# Side-chain replacements in a minibinder against RecX

The binder covers a largely helical surface of the regulatory protein RecX from an unclassified member of the Acidobacteriota. This surface combines an N-terminal helix and the loop after it with a later stretch of helix and loop, and it mixes lysines and arginines with exposed nonpolar side chains.

Target sequence, possibly a single domain of the protein: MNEIYGHALKLLSARDYTVAKLREKLEAKFGRVPDEVLDRLIRKRFLDDRRFAENYVDKRKNRGAVALREELLARGVEADLAGEILAGSGWPSLPDAVKAKMNDWNLRAPLQSRDAGRLFRALLRLGYDEDAIREEIERLEQ

Starting design, a helical minibinder of 65 residues: MSEKERLSKELEEKLKKFVELVEEGKLSDNEKFSWQRSLGLQAYETGNDELEKKVDRELAKAWNR

The predicted pose of the binder on its target:
């Protein structure tokens, strides 16, 4: 195997990569990268986009699924795989995230409008679905 | 002893330790990946095709294919 493969192993010894990101790094240094280099790394399980995505999500338990999906796509994880990982991950549900925020802020139902607005914006910033947040918060205002 | 022979000996010792840790159930999946990346580079650096194949076989066993 040639110089490109050896360099790929050096990069991987330092950190994990998706196939797309490792190709990008190798192309920046060497220009064209033969598909065999990446295929060999995939066959030997040095590259595994599912493993990358699962570990990424596991380390970021305070992020909502919408935000995590965008982050995975930006890092080269394919959309179908990102959706699969997030659907199966057991990521904190919106009700659990709401409960945690209310505990942290010493909030009690029924929520005053000011607190409901602050909670809405915080959950939106974490990447939860806007319509789902609205439904949950409307329940808590009652 | 040549550098490549020394590297091969070091790799064999490291591989033995990896196998022991896997058999004892002492490695998380993340730790197995870290060992895999290190073992893969070291095997390539030896230039020893048979030793690289041995490393590949032990890694495959560790993942319970």
């Amino acid at each position: 195997m040639n110089e490109i493969y050896g360099h790929a192993l050096k990069l991987l010894s330092a950190r994990d990569y998706t196939v797309a990101k490792l190709r990008e790094k190798l192309e920046a240094k060497f220009g064209r990268v033969p598909d065999e280099v990446l295929d060999r790394l995939i066959r030997k399980r040095f590259l595994d986009d599912r493993r990358f995505a699962e570990n990424y999500v596991d380390k970021r338990k305070n992020r909502g699924a919408v935000a995590l999906r965008e982050e995975l796509l930006a890092r080269g994880v394919e959309a179908d795989l990102a959706g699969e990982i997030l659907a199966g991950s057991g990521w904190p549900s919106l009700p659990d995230a709401v409960k945690a925020k209310m505990n942290d802020w010493n909030l009690r139902a029924p929520l005053q409008s000011r607190d409901a607005g602050r909670l809405f914006r915080a959950l939106l910033r974490l990447g939860y679905d806007e319509d789902a947040i609205r439904e949950e918060i409307e329940r808590l205002e009652q | 002893m040549s550098e490549k022979e020394r590297l091969s000996k070091e790799l064999e010792e490291k591989l033995k330790k990896f196998v022991e840790l896997v058999e004892e159930g002492k490695l998380s999946d993340n730790e197995k990946f870290s060992w895999q990346r290190s073992l893969g580079l070291q095997a390539y650096e030896t230039g020893n095709d048979e030793l690289e194949k041995k490393v590949d076989r032990e890694l495959a066993k560790a993942w319970n294919r």

All structures and binding effects described here are computed, and none is measured. Each candidate is made from the working design, the best design so far, and is compared with it.

## 1. Trp63→Arg

Trp63, in the binder's third helix, rests against target Arg45. Its replacement with arginine is predicted to be neutral and is not kept. Arg63 retains that contact and hydrogen-bonds to the backbone of target Lys44, a gain that may be offset by placing a positive charge beside Arg45.

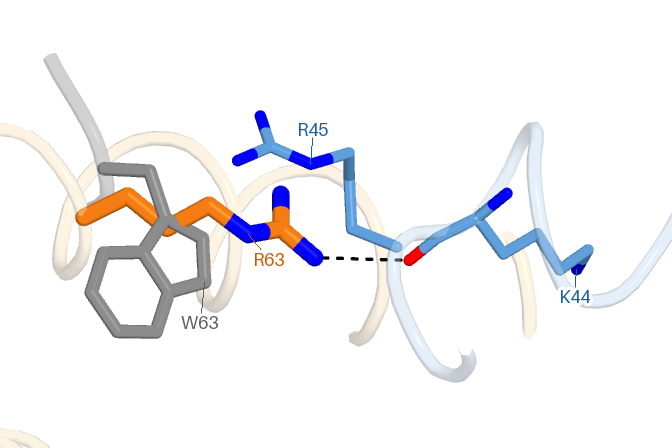
Trp63→Arg, with the old side chain in gray, the new one in orange, and target Lys44 and Arg45 in blue. Dashes in these pictures mark polar contacts in a single prediction; the description keeps to bonds found in a majority of the models.

## 2. Gln36→Glu

Gln36, in the binder's second helix, hydrogen-bonds to the backbone of target Lys44 and Arg45 and lies against Phe46. Glutamate here is predicted to destabilize the complex. It forms neither hydrogen bond and only grazes Phe46. Holding a charged group near an aromatic ring without a polar partner probably carries a desolvation cost.

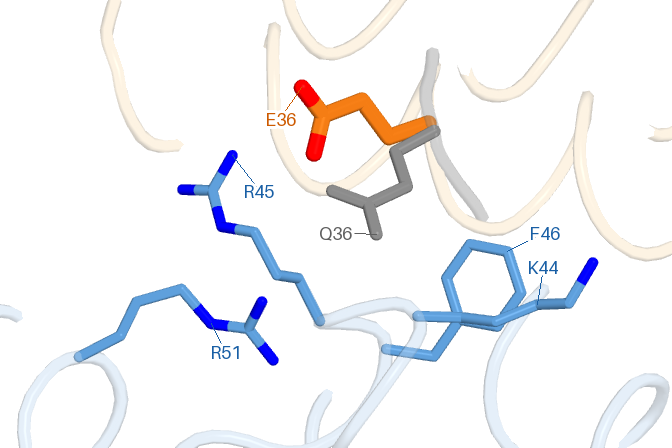
Gln36→Glu, shown with target Lys44, Arg45, Phe46 and Arg51.

## 3. Asn30→Gln

Asn30, in the binder's second helix, forms a hydrogen bond with target Asn55. With glutamine, predicted binding is essentially unchanged, and asparagine stays. The longer amide touches Asn55 without bonding to it, which suggests that this hydrogen bond contributes little.

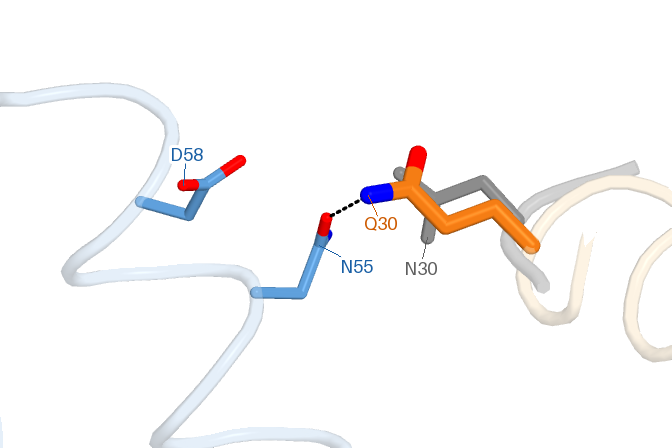
Asn30→Gln, shown with target Asn55 and Asp58.

## 4. Tyr44→Val

From the binder's second helix, Tyr44 lies across Tyr5, Gly6 and Leu9 of the target's N-terminal helix and hydrogen-bonds to the backbone of Asn2. The valine candidate underperforms in silico. Only the Leu9 contact survives, probably because valine is too short to cover the shallow patch around Gly6.

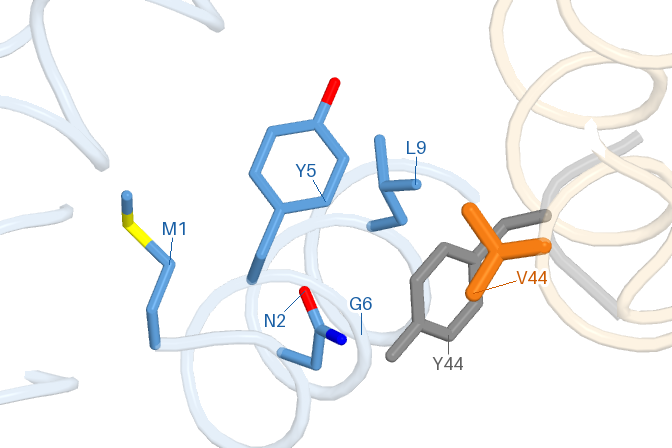
Tyr44→Val, shown with target Asn2, Tyr5, Gly6 and Leu9.

## 5. Tyr44→Met

A flexible, nonpolar methionine replaces the same ring on the target's N-terminal helix. Predicted binding is much weaker. The binder cannot be placed reliably, so its new contacts are unknown, but hydrophobicity alone appears insufficient at this position.

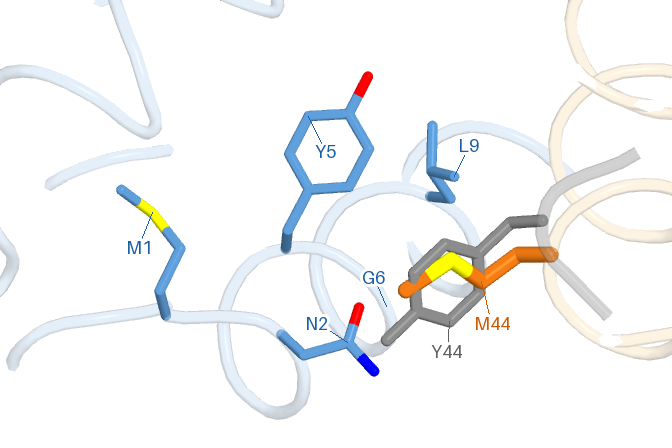
Tyr44→Met, shown with target Asn2, Tyr5, Gly6 and Leu9.

## 6. Phe33→Gln

Phe33, in the binder's second helix, leans on target Arg51. Glutamine leaves predicted binding about the same and is not adopted. It maintains the Arg51 contact and adds a hydrogen bond to target Asn55, so an aromatic ring seems optional here.

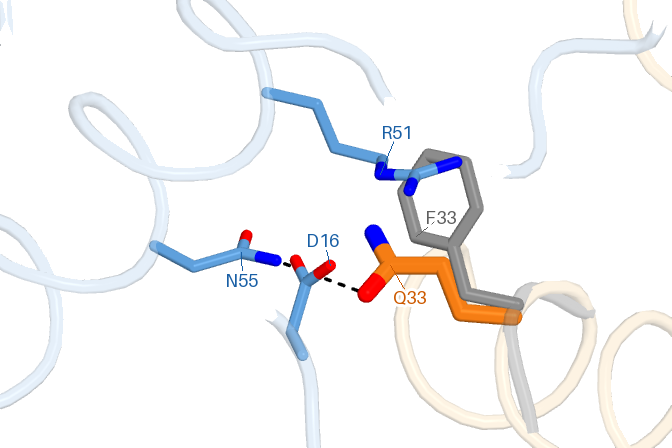
Phe33→Gln, shown with target Asp16, Arg51 and Asn55.

## 7. Tyr44→Glu

This candidate puts a carboxylate where the binder's tyrosine meets target Asn2, Tyr5, Gly6 and Leu9. The replacement is predicted to be strongly deleterious. No dependable bound arrangement emerges, and a charged side chain is probably a poor substitute for a ring on this mostly nonpolar patch.

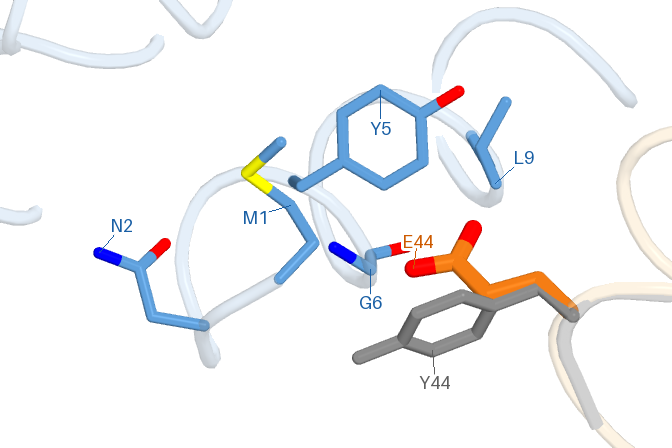
Tyr44→Glu laid onto the earlier design's pose, with target Asn2, Tyr5, Gly6 and Leu9.

## 8. Asp56→Pro

Asp56, in the binder's third helix, sits against target Lys44 and forms a salt bridge with it. With proline, predicted binding is reduced. Pro56 still touches Lys44 but cannot pair with its charge, and that lysine also loses its salt bridge to binder Glu52 and its backbone hydrogen bond to binder Gln36. These losses may explain the result, as may distortion of the helix by proline.

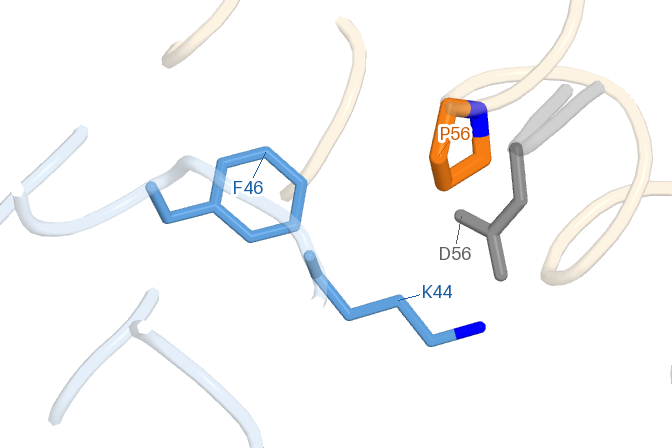
Asp56→Pro, shown with target Lys44 and Phe46.

## 9. Leu41→Ala

Leu41, in the binder's second helix, fits against target Leu9, Lys10 and Ser13. Shortening it to alanine is predicted to destabilize the complex. Ala41 reaches only Leu9, and reduced coverage of the target helix is the likely cause.

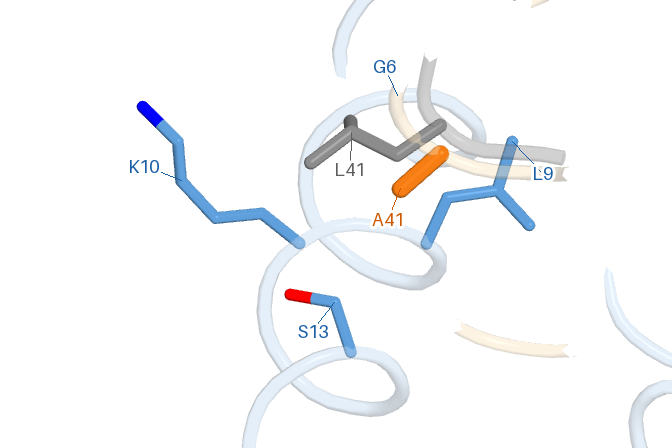
Leu41→Ala, shown with target Gly6, Leu9, Lys10 and Ser13.

## 10. Tyr44→Ile

Isoleucine takes the place of the binder tyrosine that spans the target helix from Asn2 to Leu9. This candidate underperforms by a wide margin in silico, and its position on the target is uncertain. A branched aliphatic group presumably cannot reproduce the flat ring and its hydroxyl, although this does not explain why isoleucine fares worse than valine.

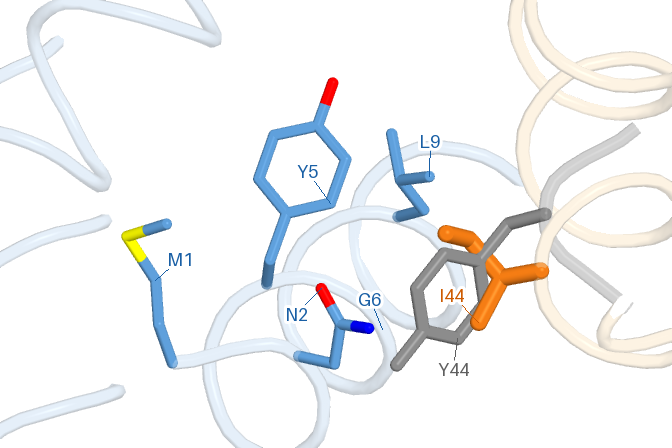
Tyr44→Ile, shown with target Asn2, Tyr5, Gly6 and Leu9.

## 11. Gln36→Leu

Leucine replaces the binder glutamine that touches target Phe46 and bonds to the backbone of Lys44 and Arg45. Predicted binding is improved, and this candidate becomes the working design.

Leu36 itself only brushes Phe46, but contacts shift around it. Binder Arg37, Leu59 and Trp63 now meet target Asp16, Phe46 and Asp48, respectively, while binder Glu52 loses its salt bridges to target Arg40 and Lys44. Glutamate and leucine both give up the backbone hydrogen bonds, with opposite outcomes. The difference may be that an uncharged side chain is easier to shield from water, allowing its neighbors to settle against the target.

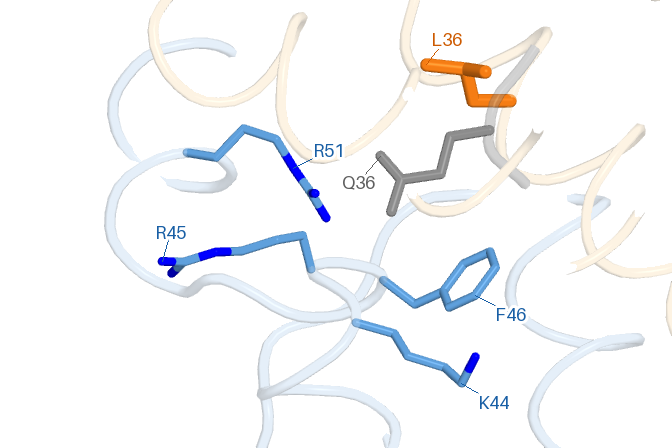
Gln36→Leu, shown with target Lys44, Arg45, Phe46 and Arg51.

## 12. Arg37→Gln

Arg37, in the binder's second helix, hydrogen-bonds to the backbone of target Leu12 and runs along Leu12, Arg15 and Asp16, close to the like charge of Arg51. With glutamine, predicted binding is much weaker. Gln37 merely touches Leu12. Arginine's reach, backbone bond and positive charge near Asp16 apparently outweigh any repulsion from Arg51.

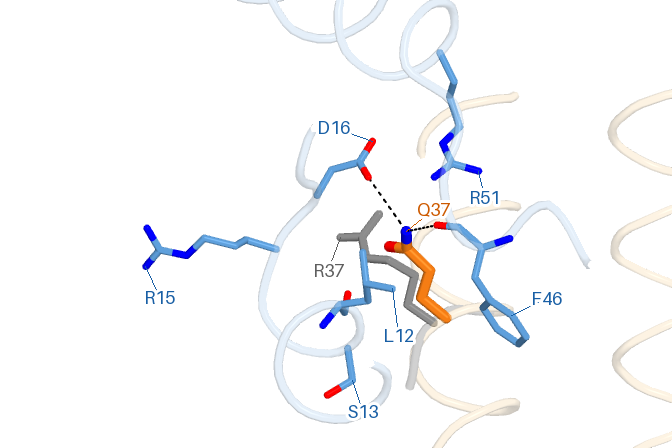
Arg37→Gln, shown with target Leu12, Arg15, Asp16 and Arg51.

## 13. Asp29→Lys

Asp29, early in the binder's second helix, makes only glancing contact with target Asn55. Reversing its charge with lysine is predicted to be beneficial, and Lys29 joins Leu36 in the working design. The lysine has no persistent partner on the target, so the contacts do not explain the gain.

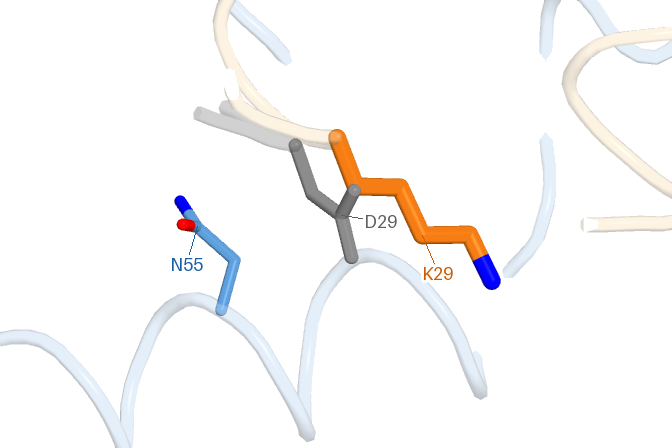
Asp29→Lys, shown with target Asn55.

## 14. Tyr44→Asp

Aspartate is introduced where the binder's ring covers target Tyr5, Gly6 and Leu9 and bonds to Asn2. It is predicted to destabilize the complex severely, leaving no trustworthy binding geometry. As with the other replacements here, loss of the tyrosine's broad contact is the probable cause.

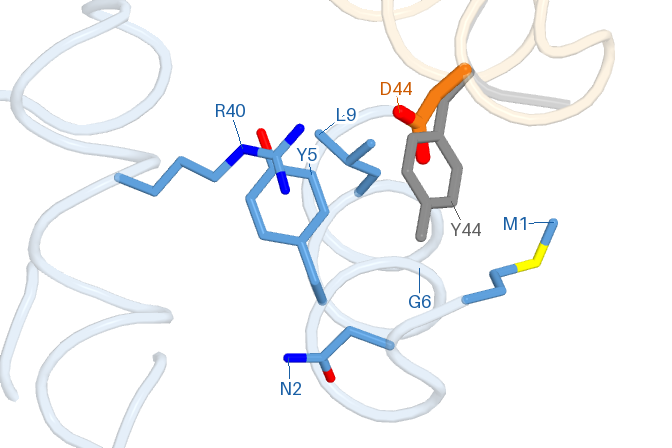
Tyr44→Asp laid onto the earlier design's pose, with target Asn2, Tyr5, Gly6, Leu9 and Arg40.

## 15. Leu41→Tyr

Tyrosine replaces the binder leucine that contacts target Leu9, Lys10 and Ser13. The candidate outperforms the working design in silico, and Tyr41 is carried forward. It touches the same target residues, so the gain may come from covering them more fully, consistent with the loss predicted for alanine.

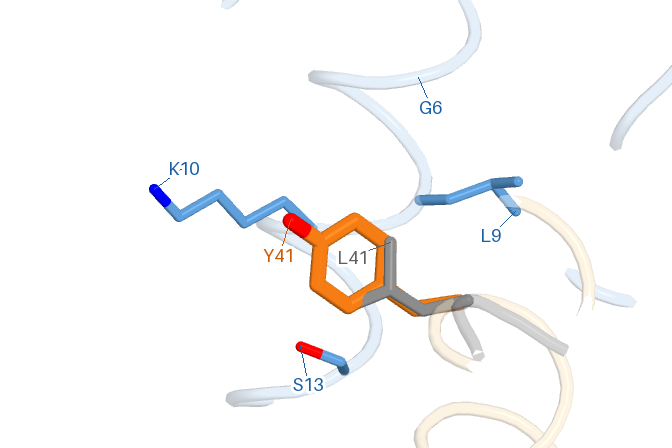
Leu41→Tyr, shown with target Gly6, Leu9, Lys10 and Ser13.

## 16. Trp63→Arg

In the current working design, binder Trp63 both rests on target Arg45 and hydrogen-bonds to Asp48. Arginine is again predicted to be neutral, and tryptophan is retained. Arg63 stays against Arg45 despite their like charges but lacks the Asp48 bond, which therefore appears dispensable.

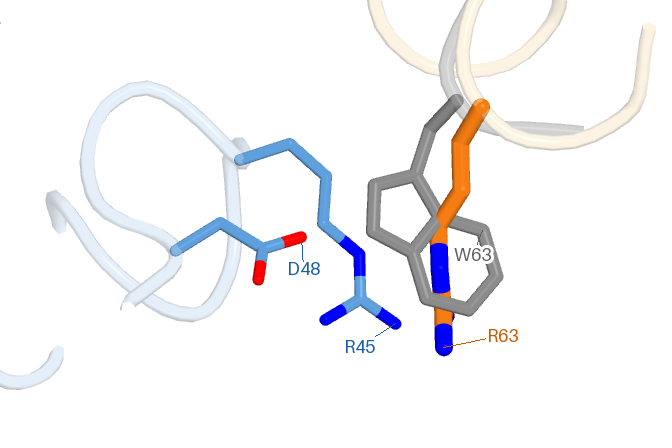
Trp63→Arg, shown with target Arg45 and Asp48.

## 17. Lys26→Ala

Lys26 lies in a binder loop and has no lasting contact with the target. Alanine is predicted to be deleterious and is not kept. It also stays clear of the target, while binder Trp63 exchanges its hydrogen bond to target Asp48 for a simple contact. That small, indirect change does not clearly account for the loss.

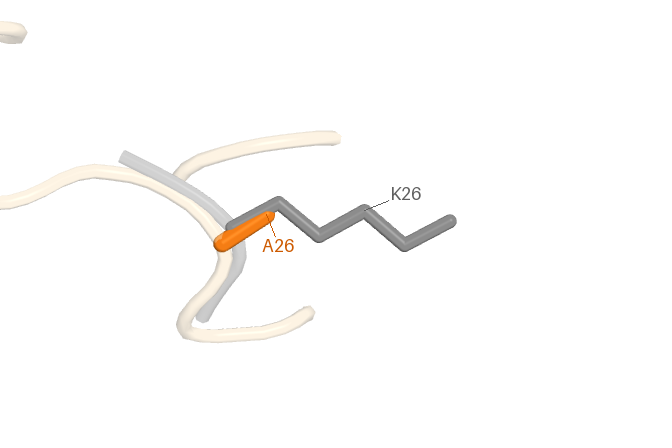
Lys26→Ala, with no target residue near enough to be drawn.

## The resulting design

The best design overall carries Asp29→Lys + Gln36→Leu + Leu41→Tyr. Its predicted binding is much stronger than that of the starting design, and its interface is modelled with confidence.

Final sequence: MSEKERLSKELEEKLKKFVELVEEGKLSKNEKFSWLRSLGYQAYETGNDELEKKVDRELAKAWNR

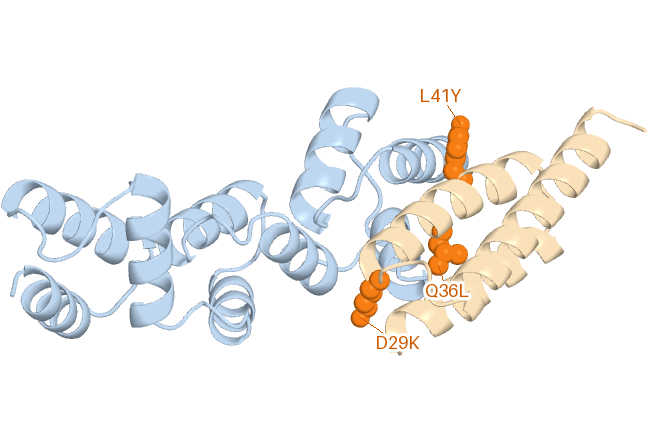
The whole final complex, with the target in pale blue, the binder in pale orange, and the side chains that differ from the start as orange spheres.

## What the predictions favor

The predictions favor broad aromatic side chains against the target's N-terminal helix: binder Tyr44 over Tyr5, Gly6 and Leu9, and binder Tyr41 over Leu9, Lys10 and Ser13. They also favor binder Arg37, which bonds to the backbone of target Leu12 and, in the final complex, forms a salt bridge with Asp16. Nonpolar leucine is preferred at binder position 36, and the third helix contributes Asp56 paired with target Lys44 and Leu59 against target Arg45 and Phe46.

Lysines at binder positions 26 and 29 are favored for reasons the contacts do not reveal, while positions 30, 33 and 63 tolerate the replacements tried. The changes to avoid are nonaromatic residues at 44, shorter side chains at 37 or 41, a negative charge at 36, and proline at 56.